# Reshaping a helical minibinder against Legionella TrbI

The starting design was a 69-residue minibinder with three helices, set against the F pilus extension/retraction protein TrbI from Legionella, or possibly just one domain of it.

Target sequence: MNKVLSTVLSIGVPLLILQGFNFWLMKPKNIGTVDIVAITSEFVRNEAKNNHSKQEKETAIKSFSYRLEASLNELSRSQSLIILPKEAVIKGGTDYTQTVISMIQKEAES

Starting binder: QEEARRRARSSSAARLLFSLLFRRSMGSPEGFRSFLEALVDVLSENEDAIDDDEGVAEAMERVLERMLQ

A model of the two together, with the target as the first chain:
């Protein structure tokens, strides 16, 4: 009994550690695409139509720039993505453009 | 051709905008904000371009070229 238990622990624990380390090393990353031109164009078009003061315009631009960057960083981290612009990918990948738009807009609601 | 020109403008704008965003790892986020400021100013002065996707793309390319020279 002690010999069998000791043998299982002496082999089983190192195998589990090796398997966990191997899984971490082989963890896949996916490619996601975002239509950055479309997102940026929509913001700029809307801001150009607004009658904002110079200070209000600067604040809106700073906020959008920060939120876009934060949304892309969070998306990359949470989904384990390499994020590419839509134009860089001929085929494949998952389009996250709407997800990024939603992430940017959530801050405006709170 | 008009189609080829449109495609070239969109691709050029995407490439340059992507360059500005990725410069964050090698450069400054102020570049992207300066681009947005300039682009909003250009579009505010040119009301006809605001509702035209080609107009916005042309303005974007023009501003990016000035900033990258």
């Amino acid at each position: 009994m002690n010999k069998v238990l000791s043998t299982v622990l002496s082999i089983g624990v190192p195998l589990l550690i090796l398997q966990g380390f191997n899984f971490w090393l082989m963890k896949p990353k996916n490619i996601g695409t975002v239509d950055i031109v479309a997102i940026t164009s929509e913001f700029v078009r809307n801001e150009a139509k607004n009658n904002h003061s110079k200070q209000e315009k600067e604040t809106a631009i700073k906020s959008f720039s920060y939120r876009l960057e934060a949304s892309l960083n969070e998306l990359s981290r949470s989904q384990s993505l390499i994020i590419l612009p839509k134009e860089a990918v001929i085929k494949g990948g998952t389009d996250y453009t709407q997800t990024v738009i939603s992430m940017i807009q959530k801050e405006a609601e709170s | 051709q008009e189609e080829a020109r449109r495609r070239a403008r969109s691709s050029s704008a995407a490439r340059l905008l992507f360059s500005l965003l990725f410069r964050r790892s090698m450069g400054s986020p102020e570049g992207f904000r300066s681009f947005l400021e300039a682009l909003v100013d250009v579009l505010s002065e040119n009301e006809d371009a605001i509702d035209d996707d080609e107009g916005v793309a042309e303005a974007m390319e023009r501003v990016l070229e000035r900033m990258l020279q």

The binder's first helix lay against target Ile36, Val37, Pro85 and Glu87. Its second helix covered a largely nonpolar surface that included target Val44, Ile61, Phe64 and Leu68. The following loop and third helix reached target Arg45, Lys49 and Ser41.

All structures here are computed, and every verdict on binding is a prediction from the modelled interface rather than a measurement. Each trial was compared with the parent, the best design up to that point.

## The second and third helices

Trial 1 combined F35L and M60I, and computed binding went down. Binder Phe35 had only grazed target Thr40, and leucine made no lasting contact. Binder Met60 had rested on target Val37, whereas isoleucine merely brushed target Ser41. Both replacements have less reach, which may explain the loss, though their effects could not be separated.

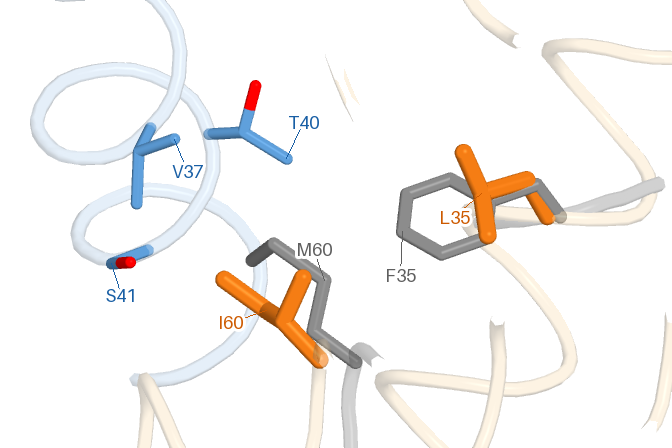
M60I and F35L near target Val37, Thr40 and Ser41, with old side chains in gray, new ones in orange and target residues in blue. Each close-up shows one of several predicted models, with close polar atoms joined by dashes; the text follows the consensus of the predictions, so the two can differ.

Trial 2, R33Q with S44Q, outperformed the parent in silico. At binder position 33, glutamine stayed against target Ile61 and Lys62 but let go of Ser65, and it removed a positive charge beside that lysine. Binder Ser44 had scarcely reached target Ala48, while the longer glutamine lay against it and hydrogen-bonded to its backbone. Either change could have helped, and both were carried forward.

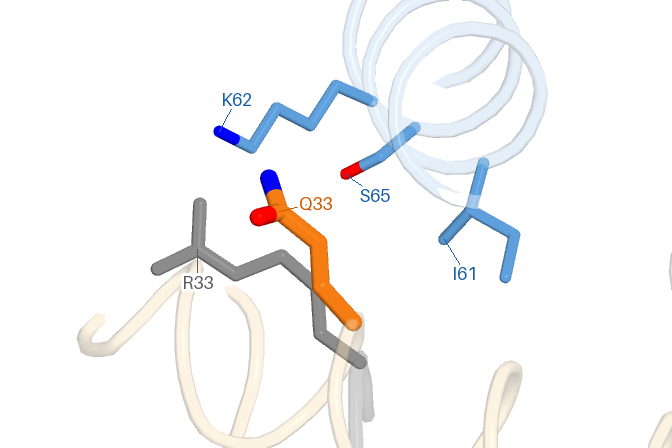
R33Q beside target Ile61, Lys62 and Ser65, with the old binder overlaid on the new pose.

## The first helix and its neighbors

Trial 3 introduced F18M and M26R, which left computed binding about level. In this parent, binder Phe18 touched target Ile36, Val37 and Thr40, and methionine retained only Thr40. Binder Met26 had leaned on target Glu69, but arginine just skimmed Glu69 and Asn73, forming no salt bridge. The lost contacts apparently mattered little, and the parent stayed.

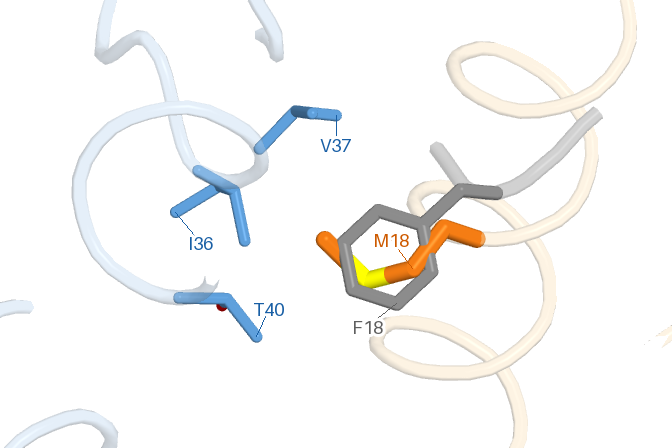
F18M with target Ile36, Val37 and Thr40.

In trial 4, R15F and L39Y made no real difference to the prediction. Binder Arg15 had touched target Val37 and formed a salt bridge with Glu87, whereas phenylalanine settled on target Ala88. Binder Tyr39 kept the leucine's contact with target Val44 and added a hydrogen bond to Ser41. Binder Arg24 also gained hydrogen bonds to target Ser65. Gains and losses may have cancelled, and neither edit was kept.

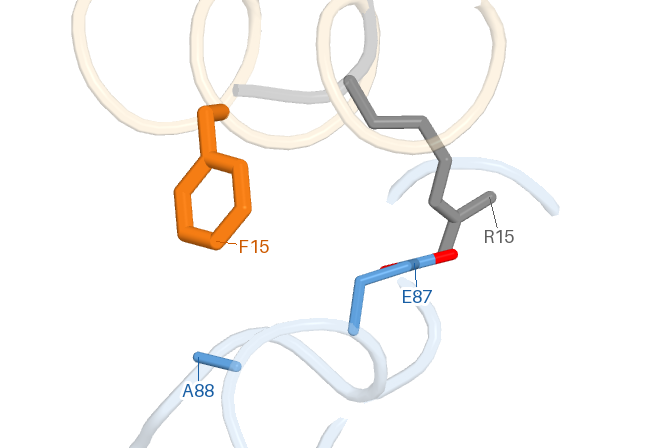
R15F near target Glu87 and Ala88, with the old binder superimposed on the new pose.

The R15K and F32Q pair of trial 5 was disfavored by the calculation. Binder Lys15 still touched target Val37 and Glu87, though without the salt bridge. Binder Phe32 had rested against target Ser65 and Leu68, and glutamine held neither. The binder also moved, with its Leu36 leaving target Phe64 and its Gln33 leaving target Ile61 and Lys62. A polar amide probably served this partly greasy patch poorly.

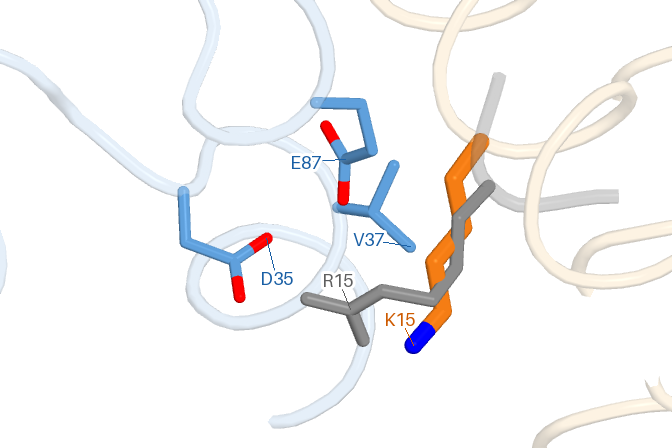
R15K with target Asp35, Val37 and Glu87.

Trial 6 tested F18Q and S19N, and predicted binding hardly moved. Binder Gln18 touched target Pro85 in place of the phenylalanine's partners, Ile36, Val37 and Thr40. Binder Ser19 had contacted target Pro85 and hydrogen-bonded to Glu87, and asparagine did neither. The parent was retained, and position 18 again seemed able to do without an aromatic ring.

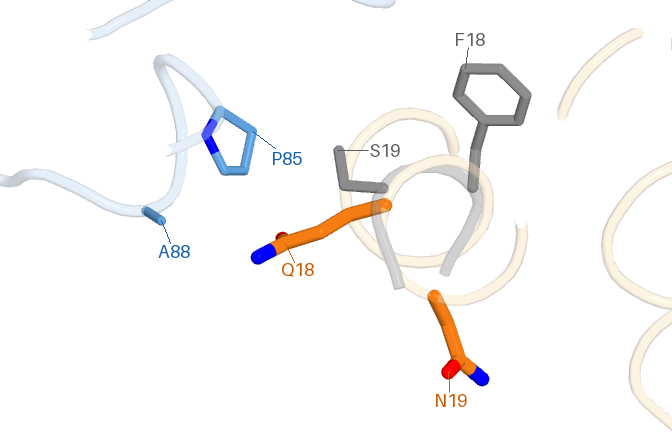
F18Q and S19N near target Pro85 and Ala88, with the old binder laid over the new pose.

## The central face around target Val44 and Ile61

Trial 7 paired F22P with L36Y and was predicted to weaken binding severely. The variant could not be placed on the target with confidence, so its contacts are unknown. In the parent, binder Phe22 lay against target Ile36, Leu68 and Leu72, and binder Leu36 against target Ile61 and Phe64. Proline tends to break helices, and tyrosine brings bulk and a hydroxyl to a nonpolar site. Either could have been responsible.

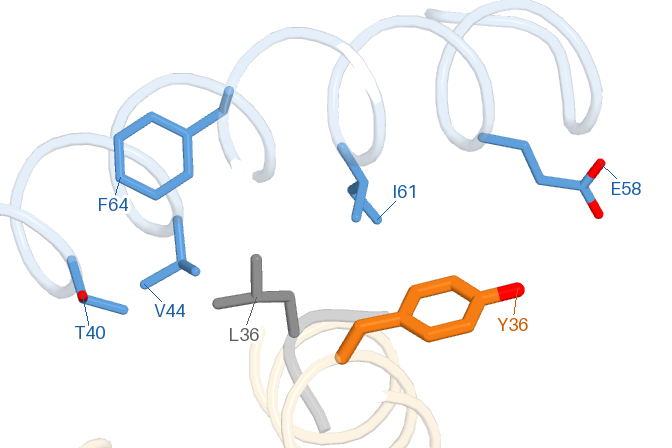
L36Y near target Val44, Ile61 and Phe64, with the variant placed onto the parent's pose.

With R15N and V40R in trial 8, computed binding fell sharply. Again no reliable docking emerged. Binder Val40 had nestled among target Val44, Glu47 and Ala48, where a long, charged arginine may not fit. Asparagine would also give up binder Arg15's salt bridge to target Glu87, but that bridge had been lost without net cost in trial 4, making V40R the likelier culprit.

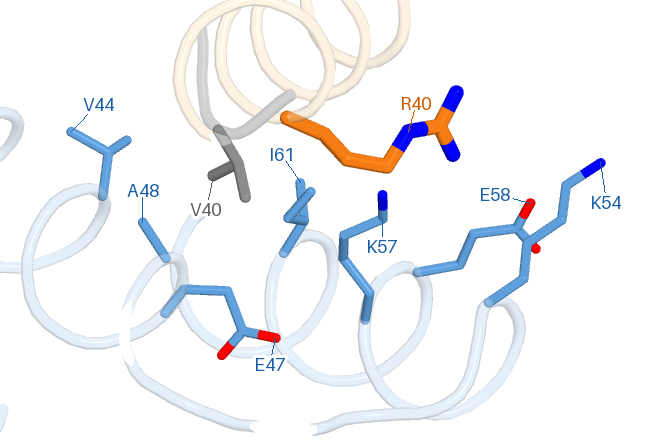
V40R among target Val44, Glu47, Ala48 and Lys57, with the variant overlaid on the parent's pose.

## The loop and the flanking contacts

Trial 9, L43M plus I50T, underperformed in silico. Binder Leu43 had sat firmly on target Val44, while methionine made only glancing contact with Val44, Arg45 and Ala48. In the loop, binder Ile50 had lain across target Arg45, Ala48 and Lys49, with a backbone hydrogen bond to Arg45. Threonine lost all of this, plausibly because it offers too little hydrocarbon to cover the stems of those basic side chains.

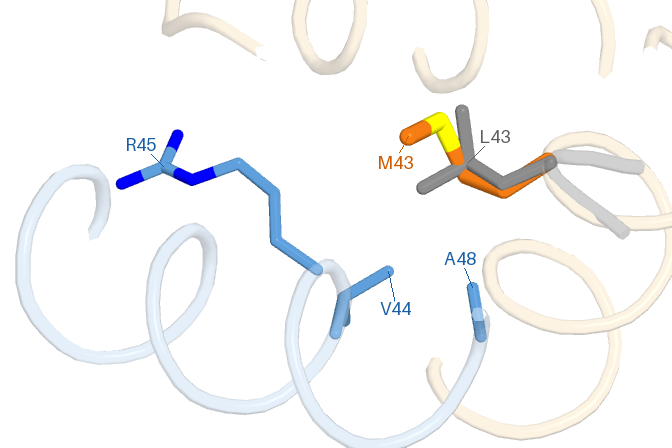
L43M beside target Val44, Arg45 and Ala48, with the old binder aligned to the new pose.

For trial 10, the edits were R15K and E37F, and the calculation had no clear preference. Binder Lys15 again lacked the salt bridge to target Glu87. Binder Glu37 had touched target Ile61, close to the like-charged Glu58. Phenylalanine removed that charge and spread across target Lys54, Lys57, Glu58 and Ile61, yet the extra contact brought no net gain. The parent stayed, and this neutral result pointed to F32Q as the likelier problem in trial 5.

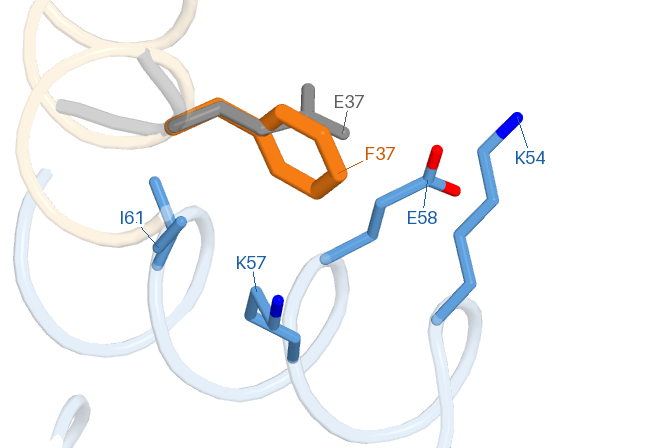
E37F with target Lys54, Lys57, Glu58 and Ile61.

Trial 11 brought R15V and V56A, and computed binding dropped. Binder Val15 touched target Glu87 but lost the salt bridge and the contact with target Val37. Binder Val56 had covered target Ser41, whereas alanine only grazed target Arg45. Since position 15 had tolerated other changes, trimming position 56 may have cost more, although it was never tested alone.

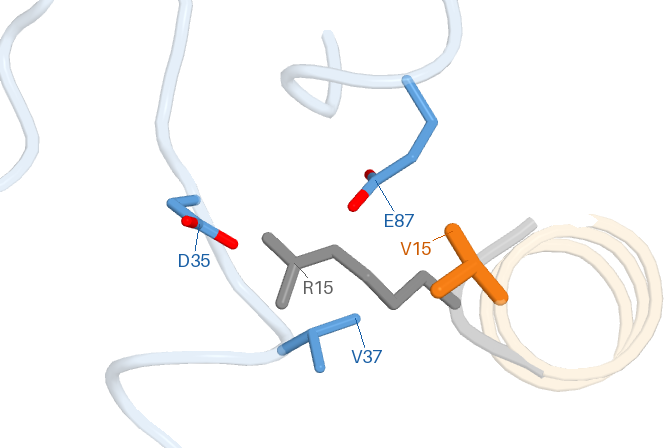
R15V near target Asp35, Val37 and Glu87.

In trial 12, I50L and M60V were predicted to weaken binding. Binder Leu50 preserved the backbone hydrogen bond to target Arg45 and the contact with Lys49, but no longer lay against Arg45 or Ala48. Binder Val60 fell short of the target, where methionine had reached Val37. Together with trials 1 and 9, this suggested that isoleucine's shape suited position 50 and methionine's length suited position 60.

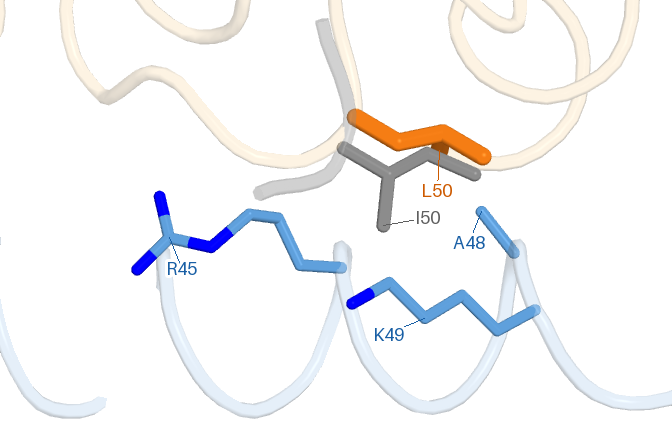
I50L with target Arg45, Ala48 and Lys49.

## Along the second helix and its surroundings

Trial 13 combined L39V and E65R, and computed binding went up. Binder Val39 touched target Val44 just as leucine had, and binder position 65 had no persistent contact with the target before or after. Binder Leu36 picked up target Phe43, so the smaller valine may have let the helix settle differently, but the contacts do not really explain the gain. Both edits entered the parent.

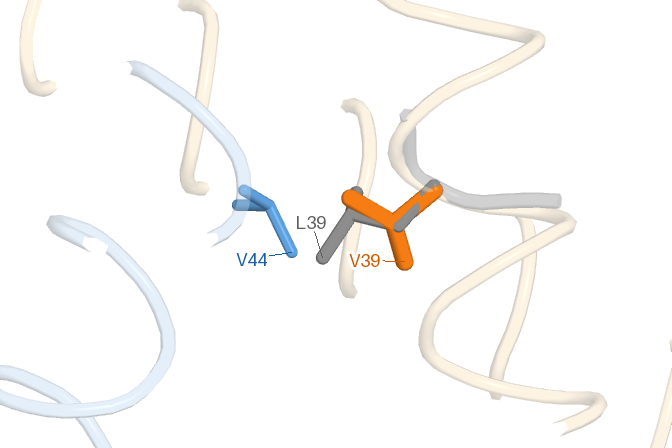
L39V next to target Val44.

Predicted binding was essentially unchanged by S19V and M26Q in trial 14. Binder Val19 kept serine's contact with target Pro85 but could not hydrogen-bond to Glu87. Binder Gln26 gave up methionine's contact with target Glu69. As in trials 3 and 6, these positions appeared to contribute little, and the parent stood.

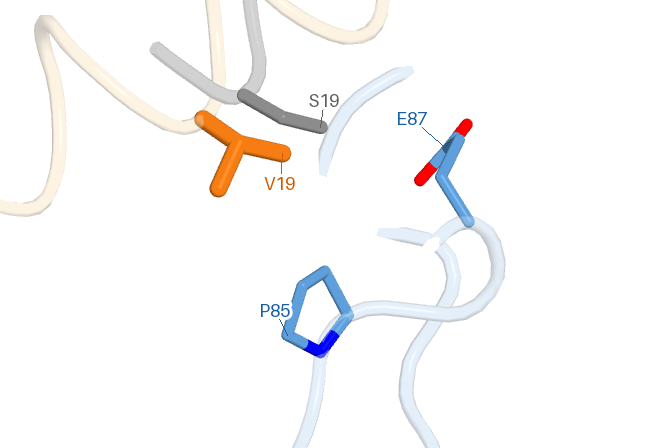
S19V with target Pro85 and Glu87.

Trial 15, F32L with Q33E, was favored by the calculation. Binder Leu32 remained nonpolar but touched only target Ser65, where phenylalanine had also reached Phe64 and Leu68. Binder Glu33 kept target Ile61 and Lys62 while releasing Ser65. Its negative charge may complement that lysine, although no salt bridge appeared. The first helix also changed its contacts: binder Ser10 hydrogen-bonded to target Glu87 and binder Leu17 gained target Ile36, while binder Arg15 came away. Both edits were kept, with the credit unresolved.

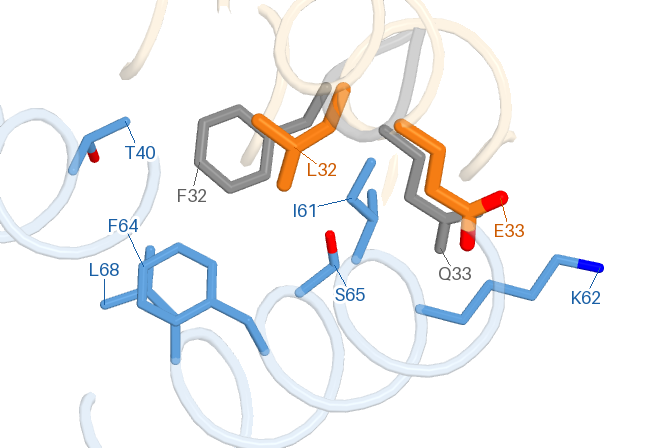
Q33E and F32L near target Ile61, Lys62, Phe64, Ser65 and Leu68.

Trial 16 made L32W and V40I, and it underperformed the parent in silico. Binder Trp32 touched target Thr40 and hydrogen-bonded to Ser65, leucine's former partner. Binder Ile40 added target Lys57 and Ile61 to valine's contacts with Val44, Glu47 and Ala48. However, binder Ser10 lost its hydrogen bond to target Glu87, and binder Leu17 left target Ile36 and Thr40. The added bulk may have levered the first helix away.

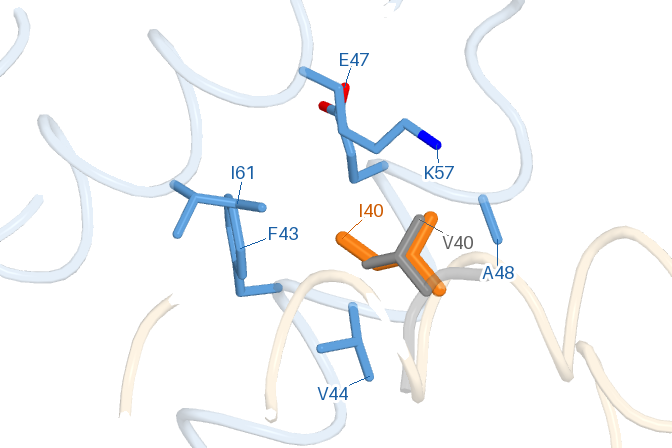
V40I among target Val44, Glu47, Ala48, Lys57 and Ile61.

## What this target wants from a binder

The best design came from trial 15 and differed from the start by F32L, R33E, L39V, S44Q and E65R. Its interface was modelled with confidence, and its predicted binding was far stronger than that of the starting design.

Final binder: QEEARRRARSSSAARLLFSLLFRRSMGSPEGLESFLEAVVDVLQENEDAIDDDEGVAEAMERVLRRMLQ

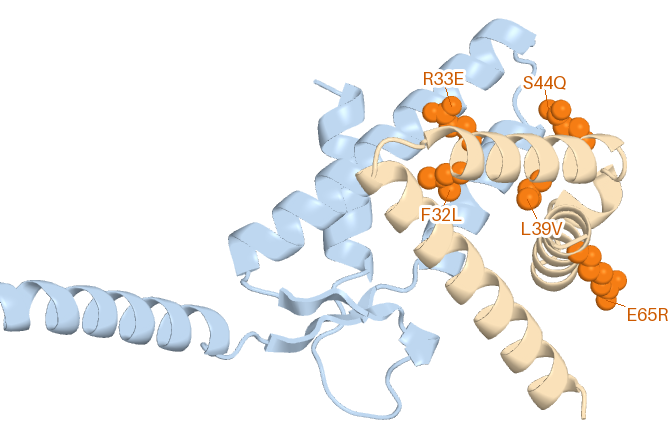
The final complex, with the target in pale blue, the binder in pale orange and side chains that differ from the start as orange spheres.

Edits always came in pairs, so preferences at single positions are inferences. The predictions favored modest aliphatic side chains along the binder's second helix: Leu32 by target Ser65, Leu36 on target Ile61 and Phe64, and Val39, Val40 and Leu43 around target Val44. They also favored keeping binder Ile50 across target Arg45 and Lys49, Val56 on target Ser41, and a long Met60, which ended up against target Thr40 and Ser41. Binder Leu17 and Leu21, never edited, covered target Ile36.

Around that core, the favored design placed Glu33 near target Lys62 and Gln44 where it could bond to the backbone of target Ala48. Untested salt bridges joined binder Arg24, Asp41, Asp51 and Asp53 to target Glu69, Lys57, Lys49 and Arg45, respectively. Binder positions 18, 19 and 26 looked permissive, as did 15 and 37 in some pairings.

The predictions argued against extra bulk at binder positions 36 and 40, glutamine or tryptophan at 32, proline at 22, replacing Ile50, and shortening 56 or 60. Added contacts alone did not raise computed binding, and a close fit that kept all three helices seated seemed to matter more.